A site that mixes nonpolar helix surface with polar, acidic loops poses two chemical problems at once. A binder has to cover leucine, alanine and glycine closely enough to exclude water, while giving partners to the polar groups it buries alongside them. The target here, an anti-sigma factor antagonist from Nitrospirota (possibly a single domain of it), presented such a surface to an antibody Fv. All structures and effects on binding described here were computational predictions, not experimental measurements.

Target sequence: MRIAQRTNRDAVIFEITDEFTYSTRKEFTAAVEKVKQAGCRHLILNLRLVTFIDSAGIGLIALTAQQFQIEHRTLSLVGAQGTVKQTLELANIPKMVPLYPTDEAAVARRAA

Starting Fv: VH: QVQLQQSDAELVKPGASVKISCKASGYTFTRIIFHWVKQKPEQGLEWIGYIRTRNGKAKYNEKFKGKATLTADKSSSTAYMQLNSLTSEDSAVYFCKMEVLQYWGQGTTLTVSS VL: DIVMTQSQKFMSTSLGNRVSVTCKASQNVGFYLAWFQQKPGQSPKTLIYSAQFRNSGVPDRFTGSGSGTDFTLTINNVQSEDLAEYFCQQFNNFPYTFGGGTKLEIK

The two are predicted to dock like this:
């Protein structure tokens, strides 16, 4: 896993590359905590470059979404494709975290 | 839509080998981790190992090293488990399962009988 | 190996009741636990992933809770189709291990 961070208006964007798995859980959790402590109110997980996600990765998204809801923060997913998108849908993730085609769509929804 | 279809039940003699297949459809094969699970009557479920179809790498429960060999064939969208040197203790139902999805194969019953 | 213990092998209940199936890990497994349902003559079906989240198509009456070592699957408003065996599995450490199962009977 590699996480490149950038900003779009009021959102912090994690561009996640390669695998989102059990072996990368601590890197992801640490990155989320760091942006929360820096005052992030809207986090976007850009999954466009994710090639594989396992049960631990799915669980981390779901747990992060639950924590963000309690803390009145917004989590959005963008760019999931192919089997990653299919996997998220079968794990019922869209009921917890909105899935958008692009960063701009996720930011626009928040601004409304 | 997503389906794991396993090979038919097998009746084999002790000392033989068997190769159980699990064909995936409705999902991109190279993005699958296949798990294999043994279920004996009265003994519940045991995890055998997994194979990543992306690179063919397998991870085994130490209990099944030497007994089981996991392989995958992209051209046929099929994962395989070979069981060697069969004994009556290998008589069980064997399942394949996708890691992150709710889909299990229908099971393959193996009977090792003299 | 992490031992997963389901202390009750059999449970009996009536339609509409609430039942709780427990699972205890010999070591801390965090949230890395799943619950499976196996109906008679069928393959297992995943109900709950990461201790508390339902897969798509799983009815809301199934809820998972707990973390670390103590986990519970709660079935509210039990229906006749809930007649099954229920297993937990940890996926925190290799080898992945299952609980011994709990058979739910409906009077």

Numbering runs sequentially along each chain and follows no antibody scheme. Binder residues are marked heavy or light, and all others belong to the target. At the start, the heavy chain lay against the target's loops near Glu19 and Thr51 to Asp54 and reached the helix carrying Thr83 and Thr87. The light chain covered the helical surface around Gly59, Leu63 and Ala91. Each variant was built on the running best and compared with it.

Light S50L+S56Y ranked far lower than the starting design. In CDR-L2, light Ser50 had grazed target Ser55 and Gly59, while light Ser56 had rested on Leu90 and shared a backbone hydrogen bond with it. With both serines enlarged, the complex could not be modelled reliably. Crowding was plausible, but this variant could not show where.

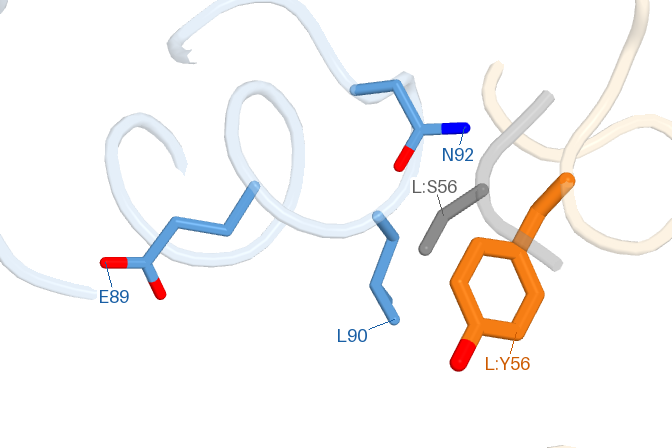
Light S56Y beside target Glu89, Leu90 and Asn92, with the old side chain gray, the new one orange and target residues blue. Here and below, any dashes link polar atoms that lie close in one sampled model; a bond that most other predictions lack is treated as absent in the text.

Predicted affinity increased with heavy R31K+E99D, which became the running best. In CDR-H1, heavy Arg31 had lain against Thr51 and Thr83; the lysine hydrogen-bonded to the Thr51 backbone and touched Phe52 and Thr83. In CDR-H3, heavy Glu99 had pressed on the like-charged Asp54 and hydrogen-bonded with target Ser55. The shorter aspartate stayed near Asp54 without packing on it, and bonded to both the backbone and side chain of that serine, which light Phe91 no longer touched. Both replacements preserved charge while changing reach, and either or both could have supplied the gain.

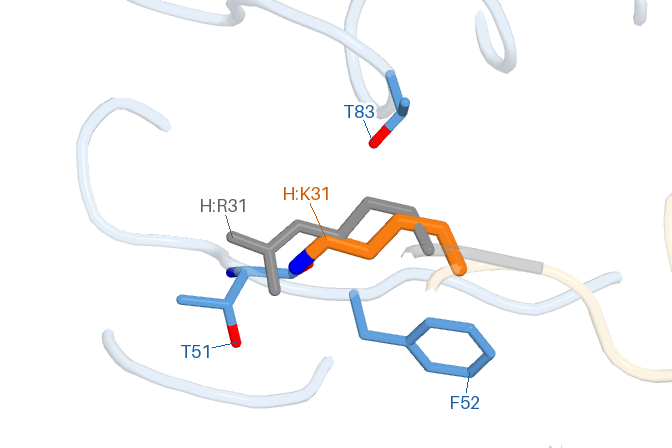
Heavy R31K with target Thr51, Phe52 and Thr83.

At the same two positions, heavy K31L+D99T caused a large decrease in predicted affinity. No dependable pose emerged. Leucine had no side-chain donor to replace the lysine's bond to Thr51, and threonine lacked the carboxylate that had engaged target Ser55. Those polar contacts may have helped position the heavy chain, although their contributions were not separated.

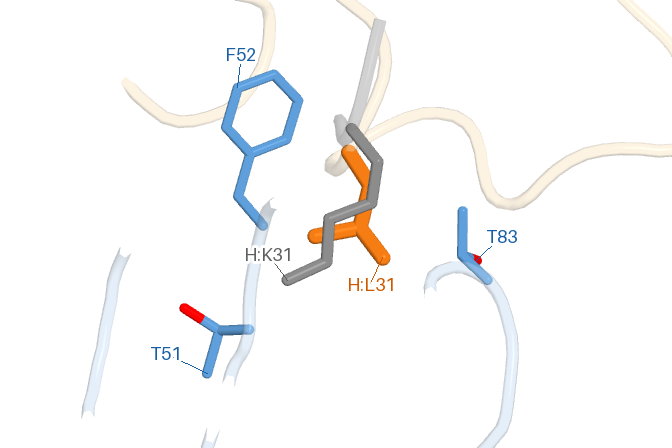
Heavy K31L with target Thr51, Phe52 and Thr83.

The variant light Y49K+Q52H ranked far below the running best. Light Tyr49, a framework residue, had covered Ile58, Gly59 and Ala91 and hydrogen-bonded to the Ala91 backbone, and light Gln52 in CDR-L2 had bonded to Gln66. The altered Fv could not be placed with confidence. A charged lysine seemed ill suited to that nonpolar patch, but the histidine's different reach might also have mattered.

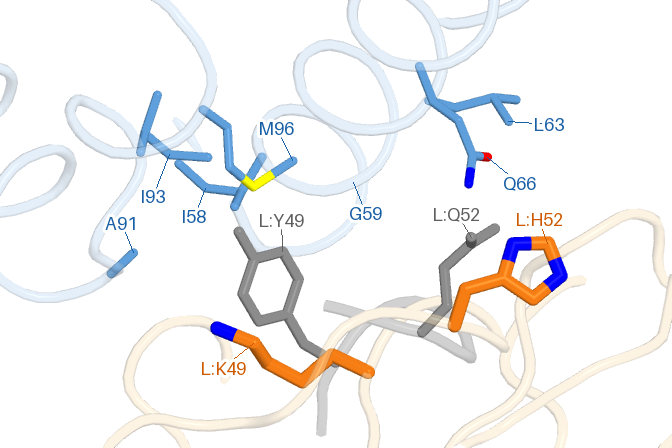
Light Y49K+Q52H among target Ile58, Gly59, Leu63, Gln66, Ala91, Ile93 and Met96.

Light N55Y brought a large increase in predicted affinity and was carried forward. Light Asn55, in CDR-L2, had made only glancing contact with target Leu90, Ala91 and Asn92, whereas the tyrosine packed against Ala91. An alanine's small methyl group leaves room for a broad ring to approach the helix, so the gain probably came from filling a loosely covered spot.

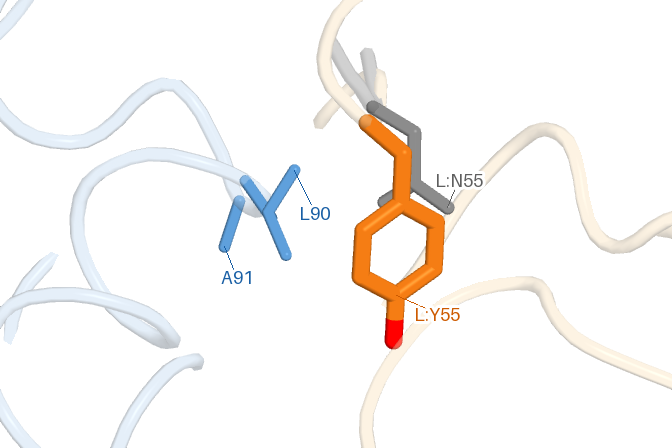
Light N55Y beside target Leu90 and Ala91.

With light Y55Q, predicted affinity decreased sharply. The glutamine gave up the contact with Ala91 and merely brushed target Asn92. Heavy Leu101 now reached Ala91, but heavy Val100 lost target Ser55 and light Tyr49 lost Gly59. Length alone apparently could not stand in for the ring.

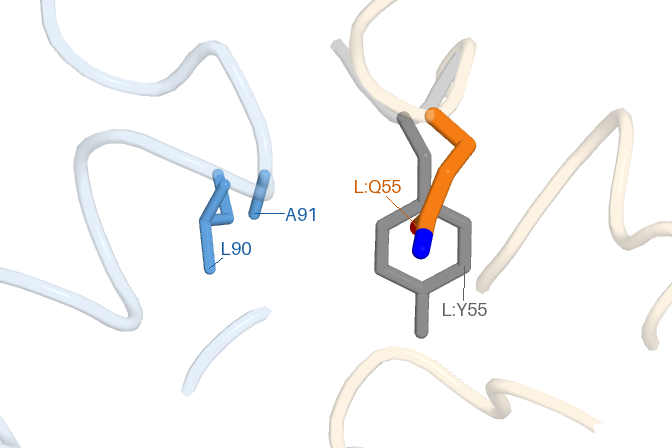
Light Y55Q beside target Leu90 and Ala91.

Heavy I33V+Y103W left the ranking essentially unchanged and was not kept. In CDR-H1, valine touched Phe52 as heavy Ile33 had. Heavy Tyr103 in CDR-H3 by now only skimmed Leu90, and tryptophan found no lasting contact. This suggested that the first position could spare a carbon and the second had little to gain from a larger ring.

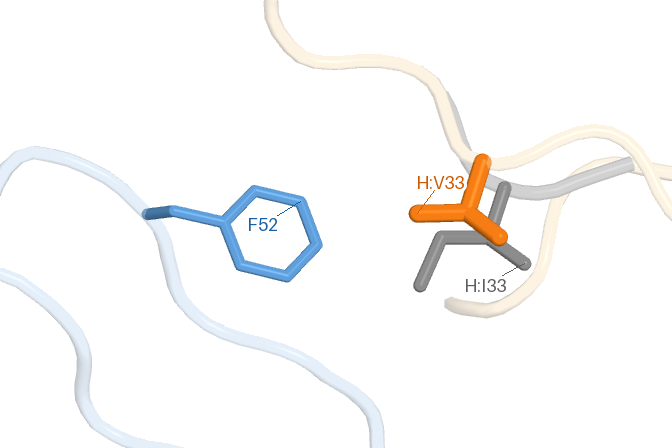
Heavy I33V against target Phe52.

Light Y55S ranked much lower. The serine scarcely reached target Asn92, the packing on Ala91 disappeared, and neighboring light Ser56 lost its backbone bond to Leu90. Asparagine, glutamine and serine had now all trailed tyrosine here, consistent with a need for broad nonpolar contact that might also steady the loop.

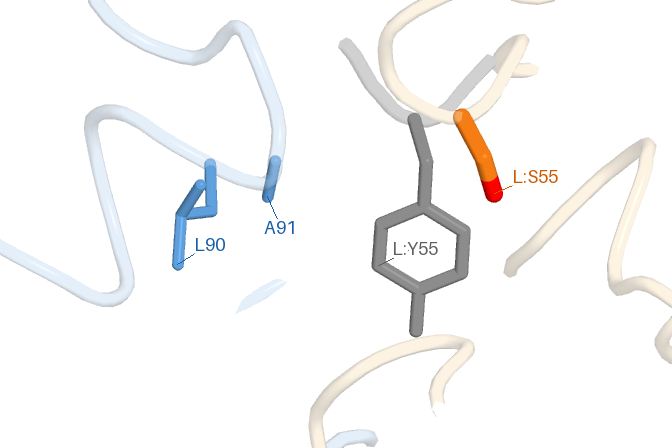
Light Y55S beside target Leu90 and Ala91.

Made alone, light S50L produced a steep decrease in predicted affinity. The leucine packed on Gly59, which light Ser50 had only grazed, but light Tyr49 lost Gly59, light Phe53 lost Leu63, and light Tyr32 lost Tyr22. Glycine lets a partner sit very close to a helix, and the added bulk probably wedged these rings away. The same effect could have contributed to the result for light S50L+S56Y.

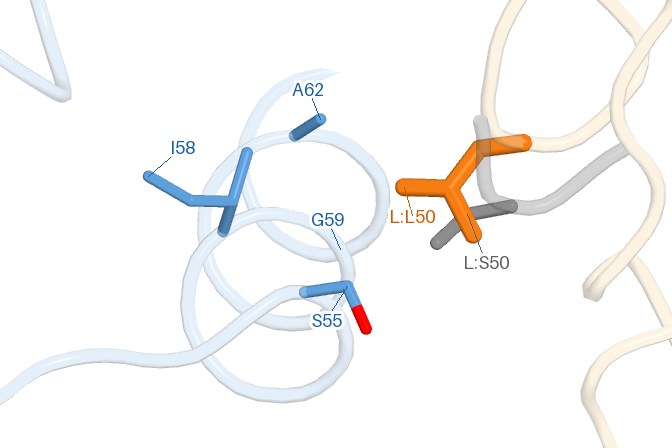
Light S50L facing target Ser55, Ile58, Gly59 and Ala62.

Predicted affinity held about level with light S56R, so the serine stayed. Arginine preserved both the packing on Leu90 and the backbone hydrogen bond to it. Because that bond used main-chain atoms, it could evidently survive a much longer side chain, and the added charge formed no salt bridge with nearby Glu89.

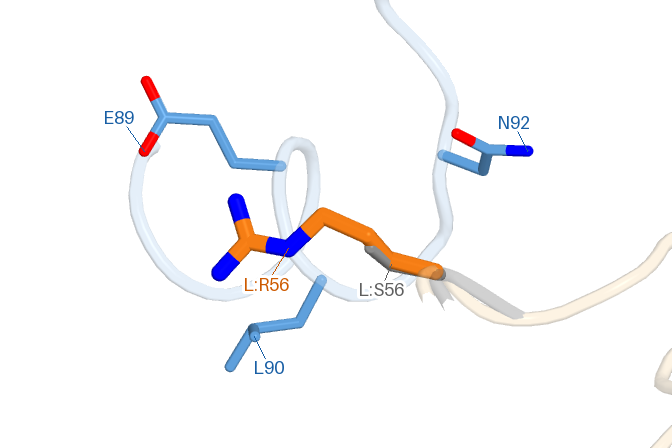
Light S56R beside target Glu89, Leu90 and Asn92.

Heavy L101P+light Y49F ranked lower. Heavy Leu101 in CDR-H3 had spanned Thr87 and Leu90, but proline retained only Leu90. Lacking the hydroxyl of light Tyr49, phenylalanine lost the bond to the Ala91 backbone and lay on target Ser55 and Ile58, leaving Gly59 and Ala91. Elsewhere, heavy Arg52 gained contact with Phe52, and heavy Thr28 lost a hydrogen bond to Thr83. Each replacement removed a contact, so neither could be singled out.

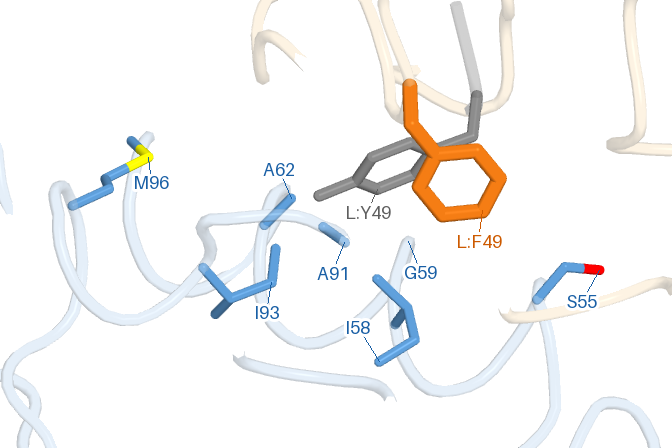
Light Y49F with target Ser55, Ile58, Gly59, Ala62, Ala91, Ile93 and Met96.

Light Y32R made no appreciable difference to predicted affinity and was set aside. In CDR-L1, light Tyr32 had touched Tyr22, Arg25 and Ala56. Arginine kept Tyr22 and Ala56 but not the like-charged Arg25, while heavy Val100 picked up Ile58. Its long stem and flat tip may have reproduced much of the ring's packing.

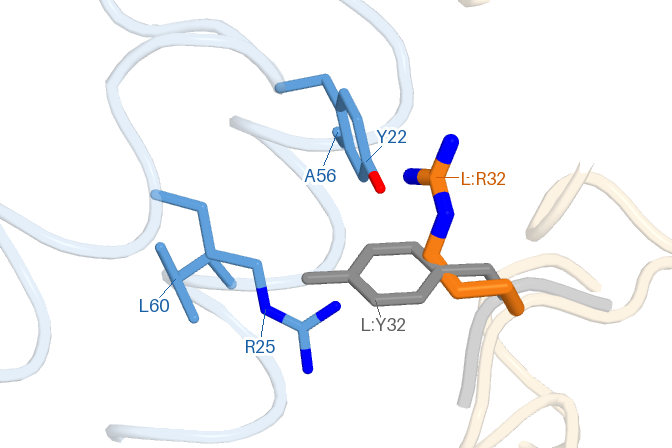
Light Y32R with target Tyr22, Arg25, Ala56 and Leu60.

A large decrease in predicted affinity followed heavy Y27Q+light F53W. Heavy Tyr27 in CDR-H1 had packed on Thr83 and Gln86 and hydrogen-bonded to Thr87; glutamine offered only a bond to Gln86. In CDR-L2, tryptophan kept the contacts of light Phe53 with Ala62 and Met96 but exchanged Leu63 for Gln66. Heavy Gly26, heavy Thr28 and heavy Lys31 each lost a hydrogen bond, despite new contacts from heavy Phe29, heavy Lys31 and light Ser50. CDR-H1 appeared to have shifted, though either replacement could have driven the decrease.

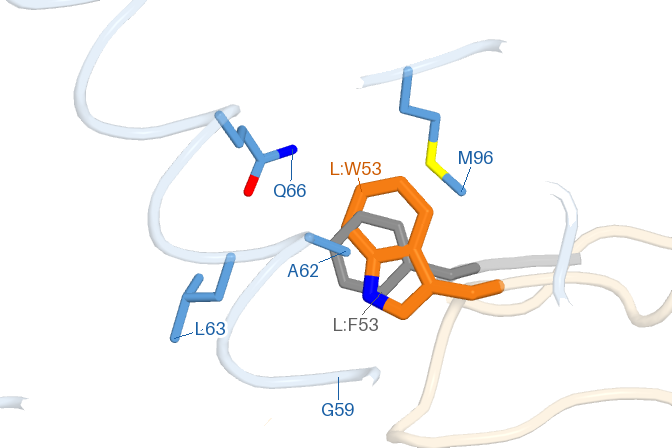
Light F53W with target Gly59, Ala62, Leu63, Gln66 and Met96.

Heavy D99Y ranked below the running best. Tyrosine removed the like-charge pairing of heavy Asp99 with Asp54 and packed on that residue instead. Light Ser50 gained a bond to the target Ser55 backbone, but heavy Val100 lost Thr87. The ring may have displaced its neighbor, costing more than the relief of repulsion was worth.

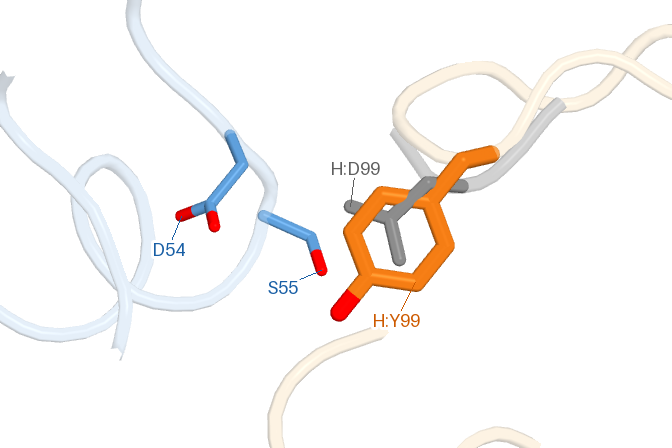
Heavy D99Y beside target Asp54 and Ser55.

Heavy V100P increased predicted affinity and became the running best. Heavy Val100 in CDR-H3 had touched target Asp54, Ser55 and Thr87, and proline kept Asp54 and Thr87. Heavy Arg52 also lost its salt bridge to Glu19, so the contacts did not explain the gain. Proline restricts backbone rotation and may have held the loop in a suitable shape.

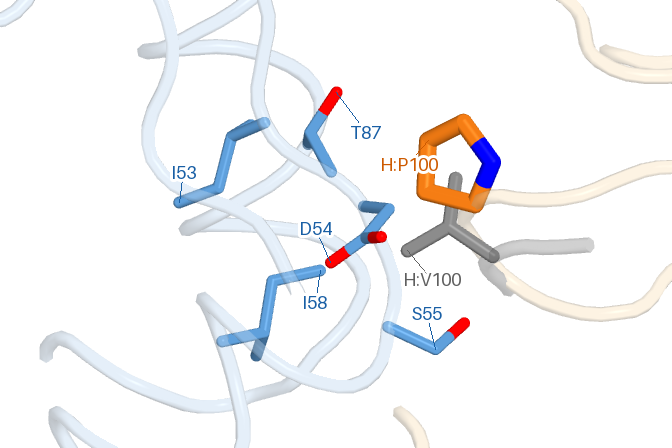
Heavy V100P with target Ile53, Asp54, Ser55, Ile58 and Thr87.

The ranking stayed about the same with heavy T28V, which was not retained. Heavy Thr28 in CDR-H1 had hydrogen-bonded to Thr83, and the similarly shaped valine packed against it instead. The two kinds of contact seemed roughly interchangeable there.

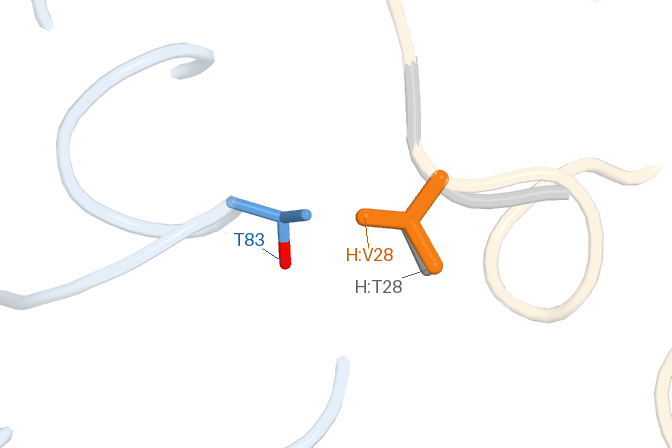
Heavy T28V against target Thr83.

The best design overall combined heavy R31K+E99D+V100P with light N55Y. It ranked far higher than the start, and its interface was predicted with confidence.

Final Fv: VH: QVQLQQSDAELVKPGASVKISCKASGYTFTKIIFHWVKQKPEQGLEWIGYIRTRNGKAKYNEKFKGKATLTADKSSSTAYMQLNSLTSEDSAVYFCKMDPLQYWGQGTTLTVSS VL: DIVMTQSQKFMSTSLGNRVSVTCKASQNVGFYLAWFQQKPGQSPKTLIYSAQFRYSGVPDRFTGSGSGTDFTLTINNVQSEDLAEYFCQQFNNFPYTFGGGTKLEIK

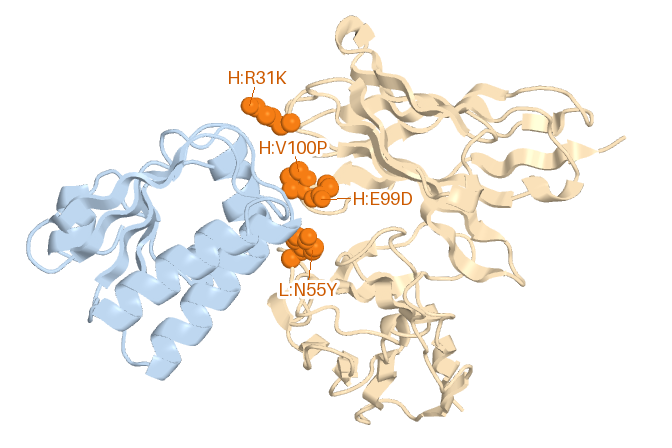
The whole final complex, with the target pale blue, the binder pale orange and side chains that differ from the start as orange spheres.

On the target's helices, the predictions favored close coverage by aromatic rings. The clearest case was light Tyr55 over Ala91, where the polar amides and serine ranked far lower. Light Ser50 needed to stay small opposite Gly59, apparently leaving room for light Tyr49 and light Phe53. Those two rings, together with heavy Tyr27 and heavy Leu101 near Thr87 and light Gln52 at Gln66, appeared worth preserving, although they were replaced only in pairs.

Along the target's loops, the predictions favored heavy Lys31 and heavy Asp99 in combination, hydrogen-bonding to Thr51 and target Ser55, with a compact proline at heavy 100. Heavy Arg54 supplied a salt bridge to Glu19 but was never varied. Heavy positions 28, 33 and 103 and light positions 32 and 56 accepted at least one alternative with little predicted effect. The changes to avoid were bulk at light 50 or heavy 99 and loss of the ring at light 55, each of which disturbed contacts made by other residues.